Scientist: An isoleucine on a strand of the target, large ribosomal subunit protein uL1 from Neorickettsia sennetsu, meets both the backbone and the side chains of a 78-residue minibinder.

The target sequence is: MREIVSADDALRKLLEKACKFNESVDVAVHFFSKDSVKIGCVFKYPFYFGRVLVFCGEPQMAQVIDENVTYGGEELIERIKAKKNFVKGYKYSLASPPMMSKLSKIARILGPRGLMPDSKYGLVTHDIAAAVTAILGGKALFKTNKAGVMHSKIGNLGMGFDKLRENFQIFCESVFATRPKNVSLQSYVRSISVSSTMGDGCFVDFLAL

The starting binder is: GEERRATLEEDARRYLRALRRNERLRRSPRLLVVVEPSPDGSPPELEPRGPNVVTIRGPQDLAVAVAREVLAAWRRAR

Computed backbone of the complex, before any changes:
Amino acid sequence: MREIVSADDALRKLLEKACKFNESVDVAVHFFSKDSVKIGCVFKYPFYFGRVLVFCGEPQMAQVIDENVTYGGEELIERIKAKKNFVKGYKYSLASPPMMSKLSKIARILGPRGLMPDSKYGLVTHDIAAAVTAILGGKALFKTNKAGVMHSKIGNLGMGFDKLRENFQIFCESVFATRPKNVSLQSYVRSISVSSTMGDGCFVDFLAL
Amino acid sequence: GEERRATLEEDARRYLRALRRNERLRRSPRLLVVVEPSPDGSPPELEPRGPNVVTIRGPQDLAVAVAREVLAAWRRAR
Repeated sequence: MREIVSADDALRKLLEKACKFNESVDVAVHFFSKDSVKIGCVFKYPFYFGRVLVFCGEPQMAQVIDENVTYGGEELIERIKAKKNFVKGYKYSLASPPMMSKLSKIARILGPRGLMPDSKYGLVTHDIAAAVTAILGGKALFKTNKAGVMHSKIGNLGMGFDKLRENFQIFCESVFATRPKNVSLQSYVRSISVSSTMGDGCFVDFLAL
Repeated sequence: GEERRATLEEDARRYLRALRRNERLRRSPRLLVVVEPSPDGSPPELEPRGPNVVTIRGPQDLAVAVAREVLAAWRRAR
């Protein structure tokens, strides 16, 4: 059995063993059930990990100005059809409801990359500016895979202990909030581990959070 | 016209001066700038909407240009 340590000790171990690179800090939550679990998490200390695509056909829409946000309508869809690697580096997509039917033309491109807008997370909306604001403000979306494991980035080692610890706490609280009323936390979550890109993971005593 | 542009540019300069003097806003990891196009003769305006959120209303090309200038200035002041 791998060593189980406090959240503080786990993060300090990652920071002490850091390579020269500003490595990602990732969390894995293993659930007992293989049922799908999805969360939206608003980190206190946002970090960059990609750009945002916005599909909206309206020519004079309110828009959040940011170098990492790309707006377009049908012309953007055609650009992506013509050059599939255009979407490299994008992590989120948003669409207005009328644009969703037109996105079917590129679903084979967007779907495998996790870039189809998901209405469950408010990514299909007429209020595009509000949705972009939430994403740039630190909203991150996570779901379990087929094995019942949720993989999440919570930051980079360069953020330091205090910011990573706060983000970790926020992430874990968001996960715990998905627990059904009549299921104990010990029966719901099998394990939580934290790791850096280059290092081994540490299992965290999540019952002590 | 030019009067509307001058007003929006002066509001942007005032906001940038306030931004430079406010350490809490400078330390924020992000400033969110929202452009809301003003299709008619409505007076252009720059309106703080909350901590590190500002809305710029006006002719789209001008509002976008001012928004980019505000973002660039914020990044320099951090």

How is that isoleucine held?

Colleague: The structures are computed, and every effect on binding comes from a calculation rather than a measurement. Binder Val33 and Val35 pair through backbone hydrogen bonds with target Ile65 and Gln63, while binder Val35, Ala67 and Leu71 cover the Ile65 side chain. Binder Arg30 and Leu32 lean on target Leu136, and binder Arg75 forms a salt bridge with target Glu67.

Scientist: What does the first round, Val33His + Val34His + Val35Ser, do to the binder?

Colleague: It is expected to reduce affinity. The binder can no longer be placed reliably, so its new contacts are unknown. Valine favors strands, and three polar replacements may unsettle the one that pairs with the target.

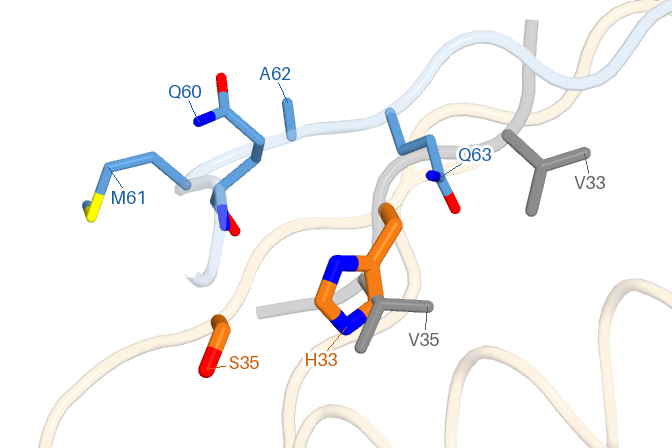
Val33His and Val35Ser near target Gln60 to Gln63, with the old binder overlaid on the new pose, old side chains gray, new ones orange and target residues blue. The close-ups each come from a single predicted structure, whose polar contacts are dashed; the text goes by what most predictions agree on, which may be fewer bonds.

Scientist: And Arg68Met, in the third helix?

Colleague: It scores slightly above the start and becomes the best design so far. Arginine only grazes target Ile65, whereas methionine rests against it. A flexible, uncharged side chain probably suits that hydrophobic surface better. Binder Gln60 also gains a hydrogen bond to target Gln63.

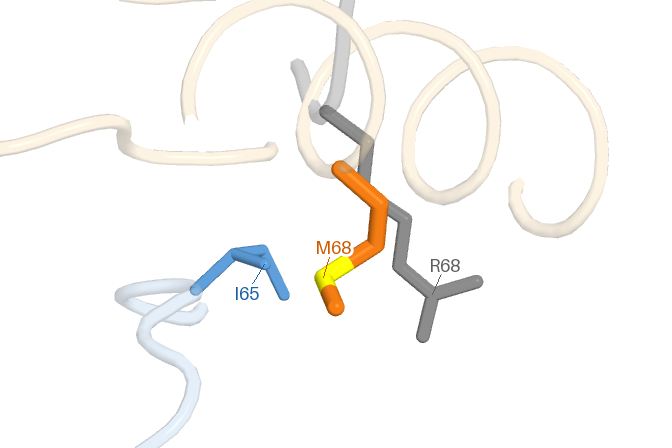
Arg68Met beside target Ile65.

Scientist: What about Thr55Val + Gln60Glu + Val64Arg?

Colleague: Computed binding goes down, and the placement becomes uncertain. Beforehand, binder Gln60 hydrogen-bonds to target Gln63, binder Val64 skims target Gln63 and Ile65, and binder Thr55 makes no lasting contact. New charges beside the target strand may be costly, but their effects can't be separated.

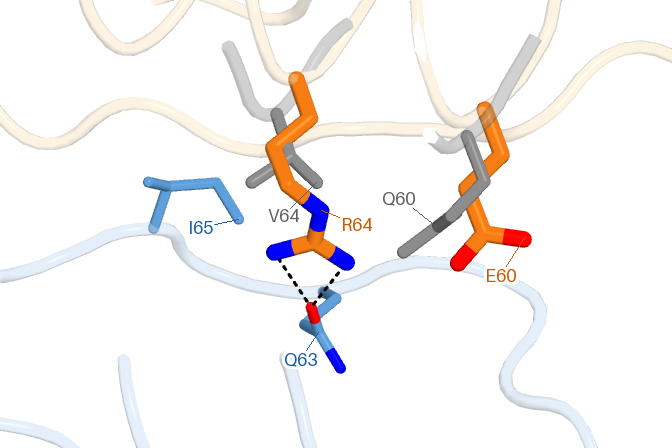
Val64Arg and Gln60Glu with target Gln63 and Ile65.

Scientist: What does Val64Tyr do alone?

Colleague: That design is predicted to bind far worse, with no dependable bound structure. Although this valine in the binder's third helix only brushes the target, it may occupy a space too tight for an aromatic ring.

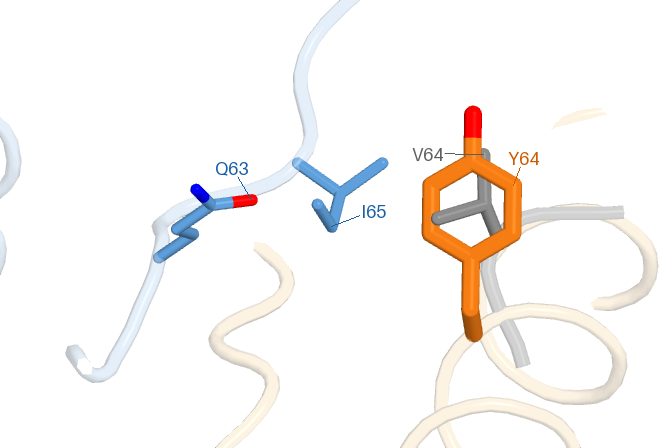
Val64Tyr with target Gln63 and Ile65.

Scientist: How does Leu32Ile, in the first strand, fare?

Colleague: Computed binding is essentially unchanged, so it isn't kept. Leucine lies against target Leu136, and isoleucine also reaches target Val64 and Thr133. Binder Arg30 gains a salt bridge to target Asp66, and binder Gln60 shifts its hydrogen bond from target Gln63 to target Gln60. However, binder Met68 stops packing against target Ile65, and binder Arg27 approaches the similarly charged target Lys163. The gains and losses may cancel.

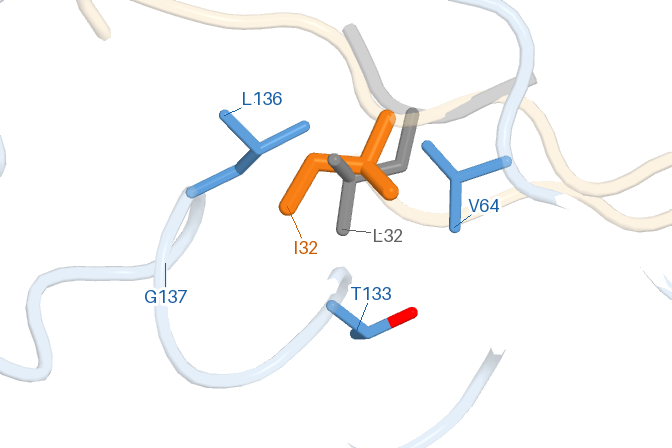
Leu32Ile among target Val64, Thr133, Leu136 and Gly137.

Scientist: What comes of Pro29Leu + Val35Phe + Glu36Phe?

Colleague: It scores far below the best design so far. Binder Pro29 has no stable target contact, but binder Val35 pairs with target Gln63 and binder Glu36 rests on target Ala62. Adjacent rings might disturb that pairing, or losing proline might loosen the loop. The new model is too uncertain to tell.

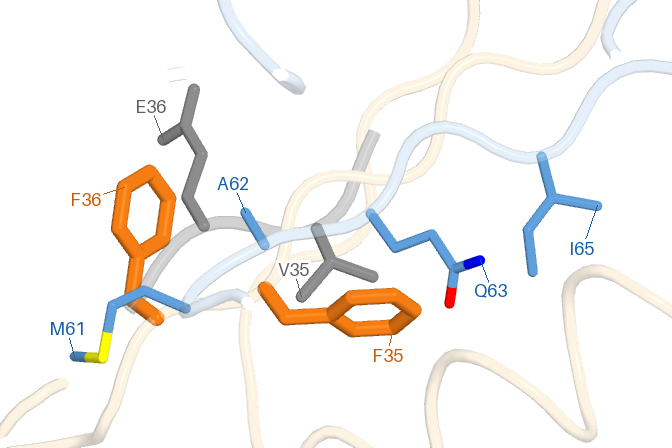
Val35Phe and Glu36Phe near target Met61, Ala62, Gln63 and Ile65, with the old binder overlaid on the new pose.

Scientist: And Leu31Tyr + Val64Ser + Arg78Tyr?

Colleague: Computed binding drops sharply, and no trustworthy arrangement emerges. Of the original loop residues, binder Leu31 just reaches target Asp66 and binder Arg78 has no regular partner. Serine at binder position 64 may remove useful nonpolar bulk, though this round doesn't isolate it.

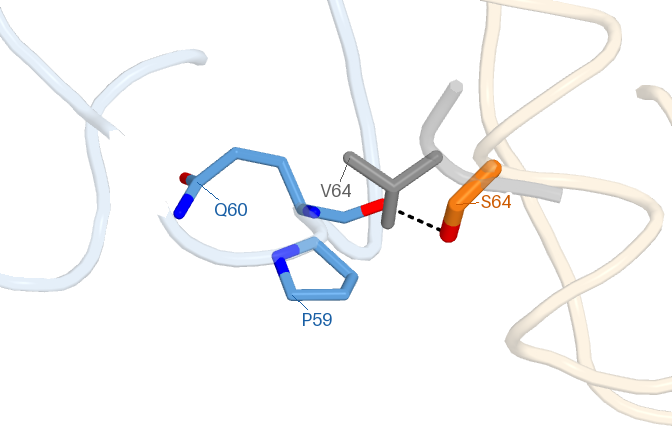
Val64Ser near target Pro59 and Gln60, with the old binder overlaid on the new pose.

Scientist: What happens with Leu32Phe + Val35Leu + Leu71Ile?

Colleague: The set is expected to reduce affinity. The original side chains cover target Leu136 and Ile65, and their replacements can't be located with confidence. All remain hydrophobic, which suggests that shape or backbone preference matters too.

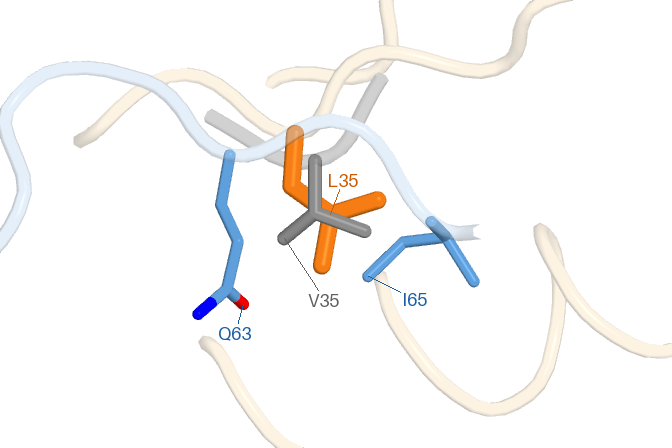
Val35Leu with target Gln63 and Ile65.

Scientist: How about Arg49Glu + Pro59Asp + Gln60Glu?

Colleague: It is predicted to bind worse, and its position is unresolved. Of the three, only binder Gln60 has a consistent contact beforehand, its hydrogen bond to target Gln63. Added negative charge may be unwelcome at a site containing target Asp66 and Glu67.

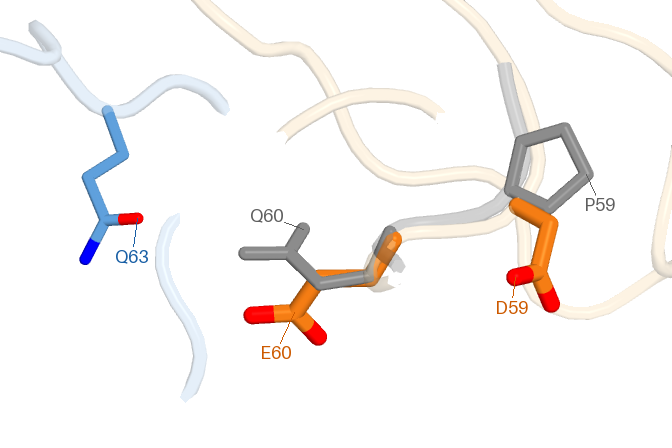
Gln60Glu and Pro59Asp with target Gln63.

Scientist: What does Val35Leu + Glu36Val + Pro37Phe do?

Colleague: It scores below the best design so far, which still carries only Arg68Met. The original stretch of strand runs along target Met61, Ala62, Gln63 and Ile65, while the altered binder has no reliable placement. Leucine favors strands less than valine does, and both sets containing Val35Leu score lower, but neither isolates it.

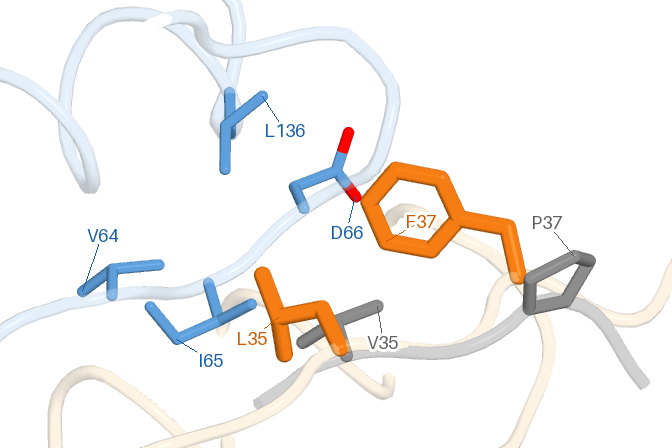
Val35Leu and Pro37Phe near target Val64, Ile65, Asp66 and Leu136, with the old binder overlaid on the new pose.

Scientist: What does Glu9Arg + Leu32Ile + Val53Lys give?

Colleague: Computed binding goes up, and all three join Arg68Met in the best design so far. The contacts don't explain it. Binder positions 9 and 53 have no persistent target partner before or after, and position 32 trades packing against target Leu136 for glancing contact with target Val64 and Thr133. Since Leu32Ile alone is about neutral, the added positive charge may contribute.

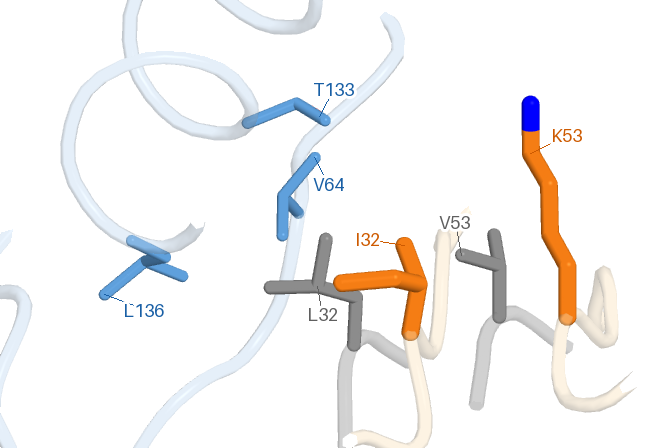
Leu32Ile and Val53Lys with target Val64, Thr133 and Leu136.

Scientist: And Ser28Ala + Gln60Arg + Ala72Arg?

Colleague: It is expected to enhance affinity slightly and is carried forward. Binder position 60 only grazes target Gln63 with either side chain, and the other two make no lasting contact, so the contacts offer no explanation.

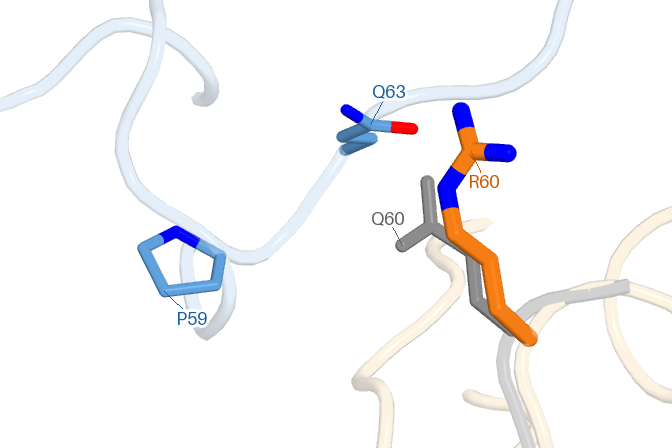
Gln60Arg with target Pro59 and Gln63.

Scientist: What about Arg21Gly + Arg60Gln + Arg72Ala?

Colleague: It scores about level and isn't kept. Binder Gln60 hydrogen-bonds to target Gln63 and binder Val64 settles against target Ile65, but binder Arg30 loses its hydrogen bond to the target Leu136 backbone, perhaps offsetting them. Binder positions 21 and 72 remain without firm partners.

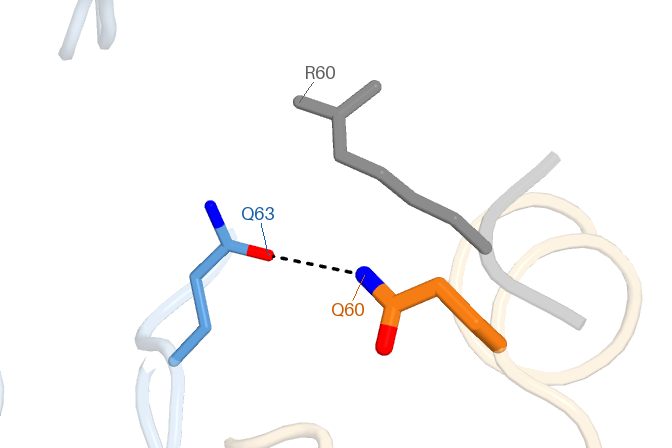
Arg60Gln beside target Gln63.

Scientist: How does Val35Tyr + Pro37Val + Arg75Tyr fare?

Colleague: It is predicted to bind better and is kept. Binder Tyr35 preserves the backbone bond to target Gln63 and the packing against target Ile65. Binder Val37 packs and forms a backbone hydrogen bond with target Met61, which proline only brushes. Unlike proline, valine has an amide hydrogen, which plausibly extends the strand pairing. Binder Arg60 also bonds to the target Gln60 backbone. In exchange, the salt bridge from binder position 75 to target Glu67 goes, binder Arg30 loses its bond to target Leu136, and binder Met68 and Leu71 no longer pack against target Ile65. No single mutation can take the credit.

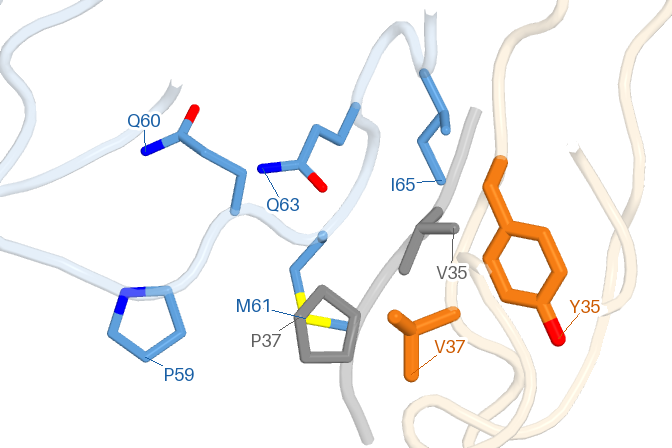
Val35Tyr and Pro37Val with target Pro59, Gln60, Met61, Gln63 and Ile65.

Scientist: Which design is best overall?

Colleague: That one, which is predicted to bind far better than the start, with moderate confidence in its modelled interface.

Its sequence is: GEERRATLREDARRYLRALRRNERLRRAPRLIVVYEVSPDGSPPELEPRGPNKVTIRGPRDLAVAVAMEVLRAWYRAR

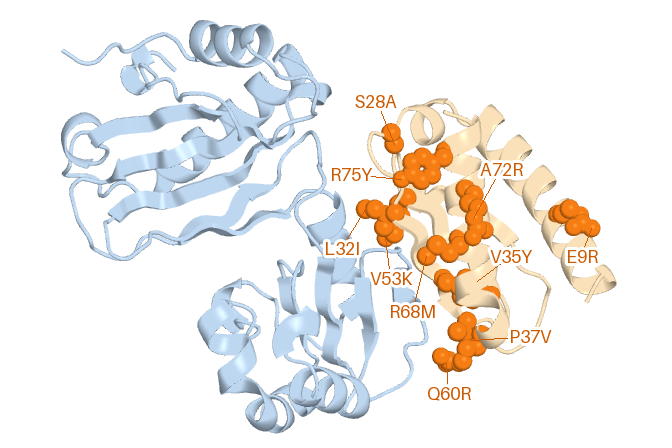
The final complex, with the target pale blue, the binder pale orange and side chains that differ from the start as orange spheres.

Scientist: What does this target want from a binder?

Colleague: The predictions favor a strand whose positions 33, 35 and 37 pair with target Ile65, Gln63 and Met61, here using valine, tyrosine and valine. They favor hydrophobic cover, with binder Tyr35 and Ala67 over target Ile65, and leucine or isoleucine at binder position 32 against target Leu136. At the edges, binder Arg30 pairs with target Asp66, and binder position 60 accepts arginine or glutamine.

They argue most directly against tyrosine at binder position 64, where every replacement tried accompanies a loss. More tentatively, since those mutations come in groups, they disfavor a polar-rich pairing strand and added acidic residues around binder position 60.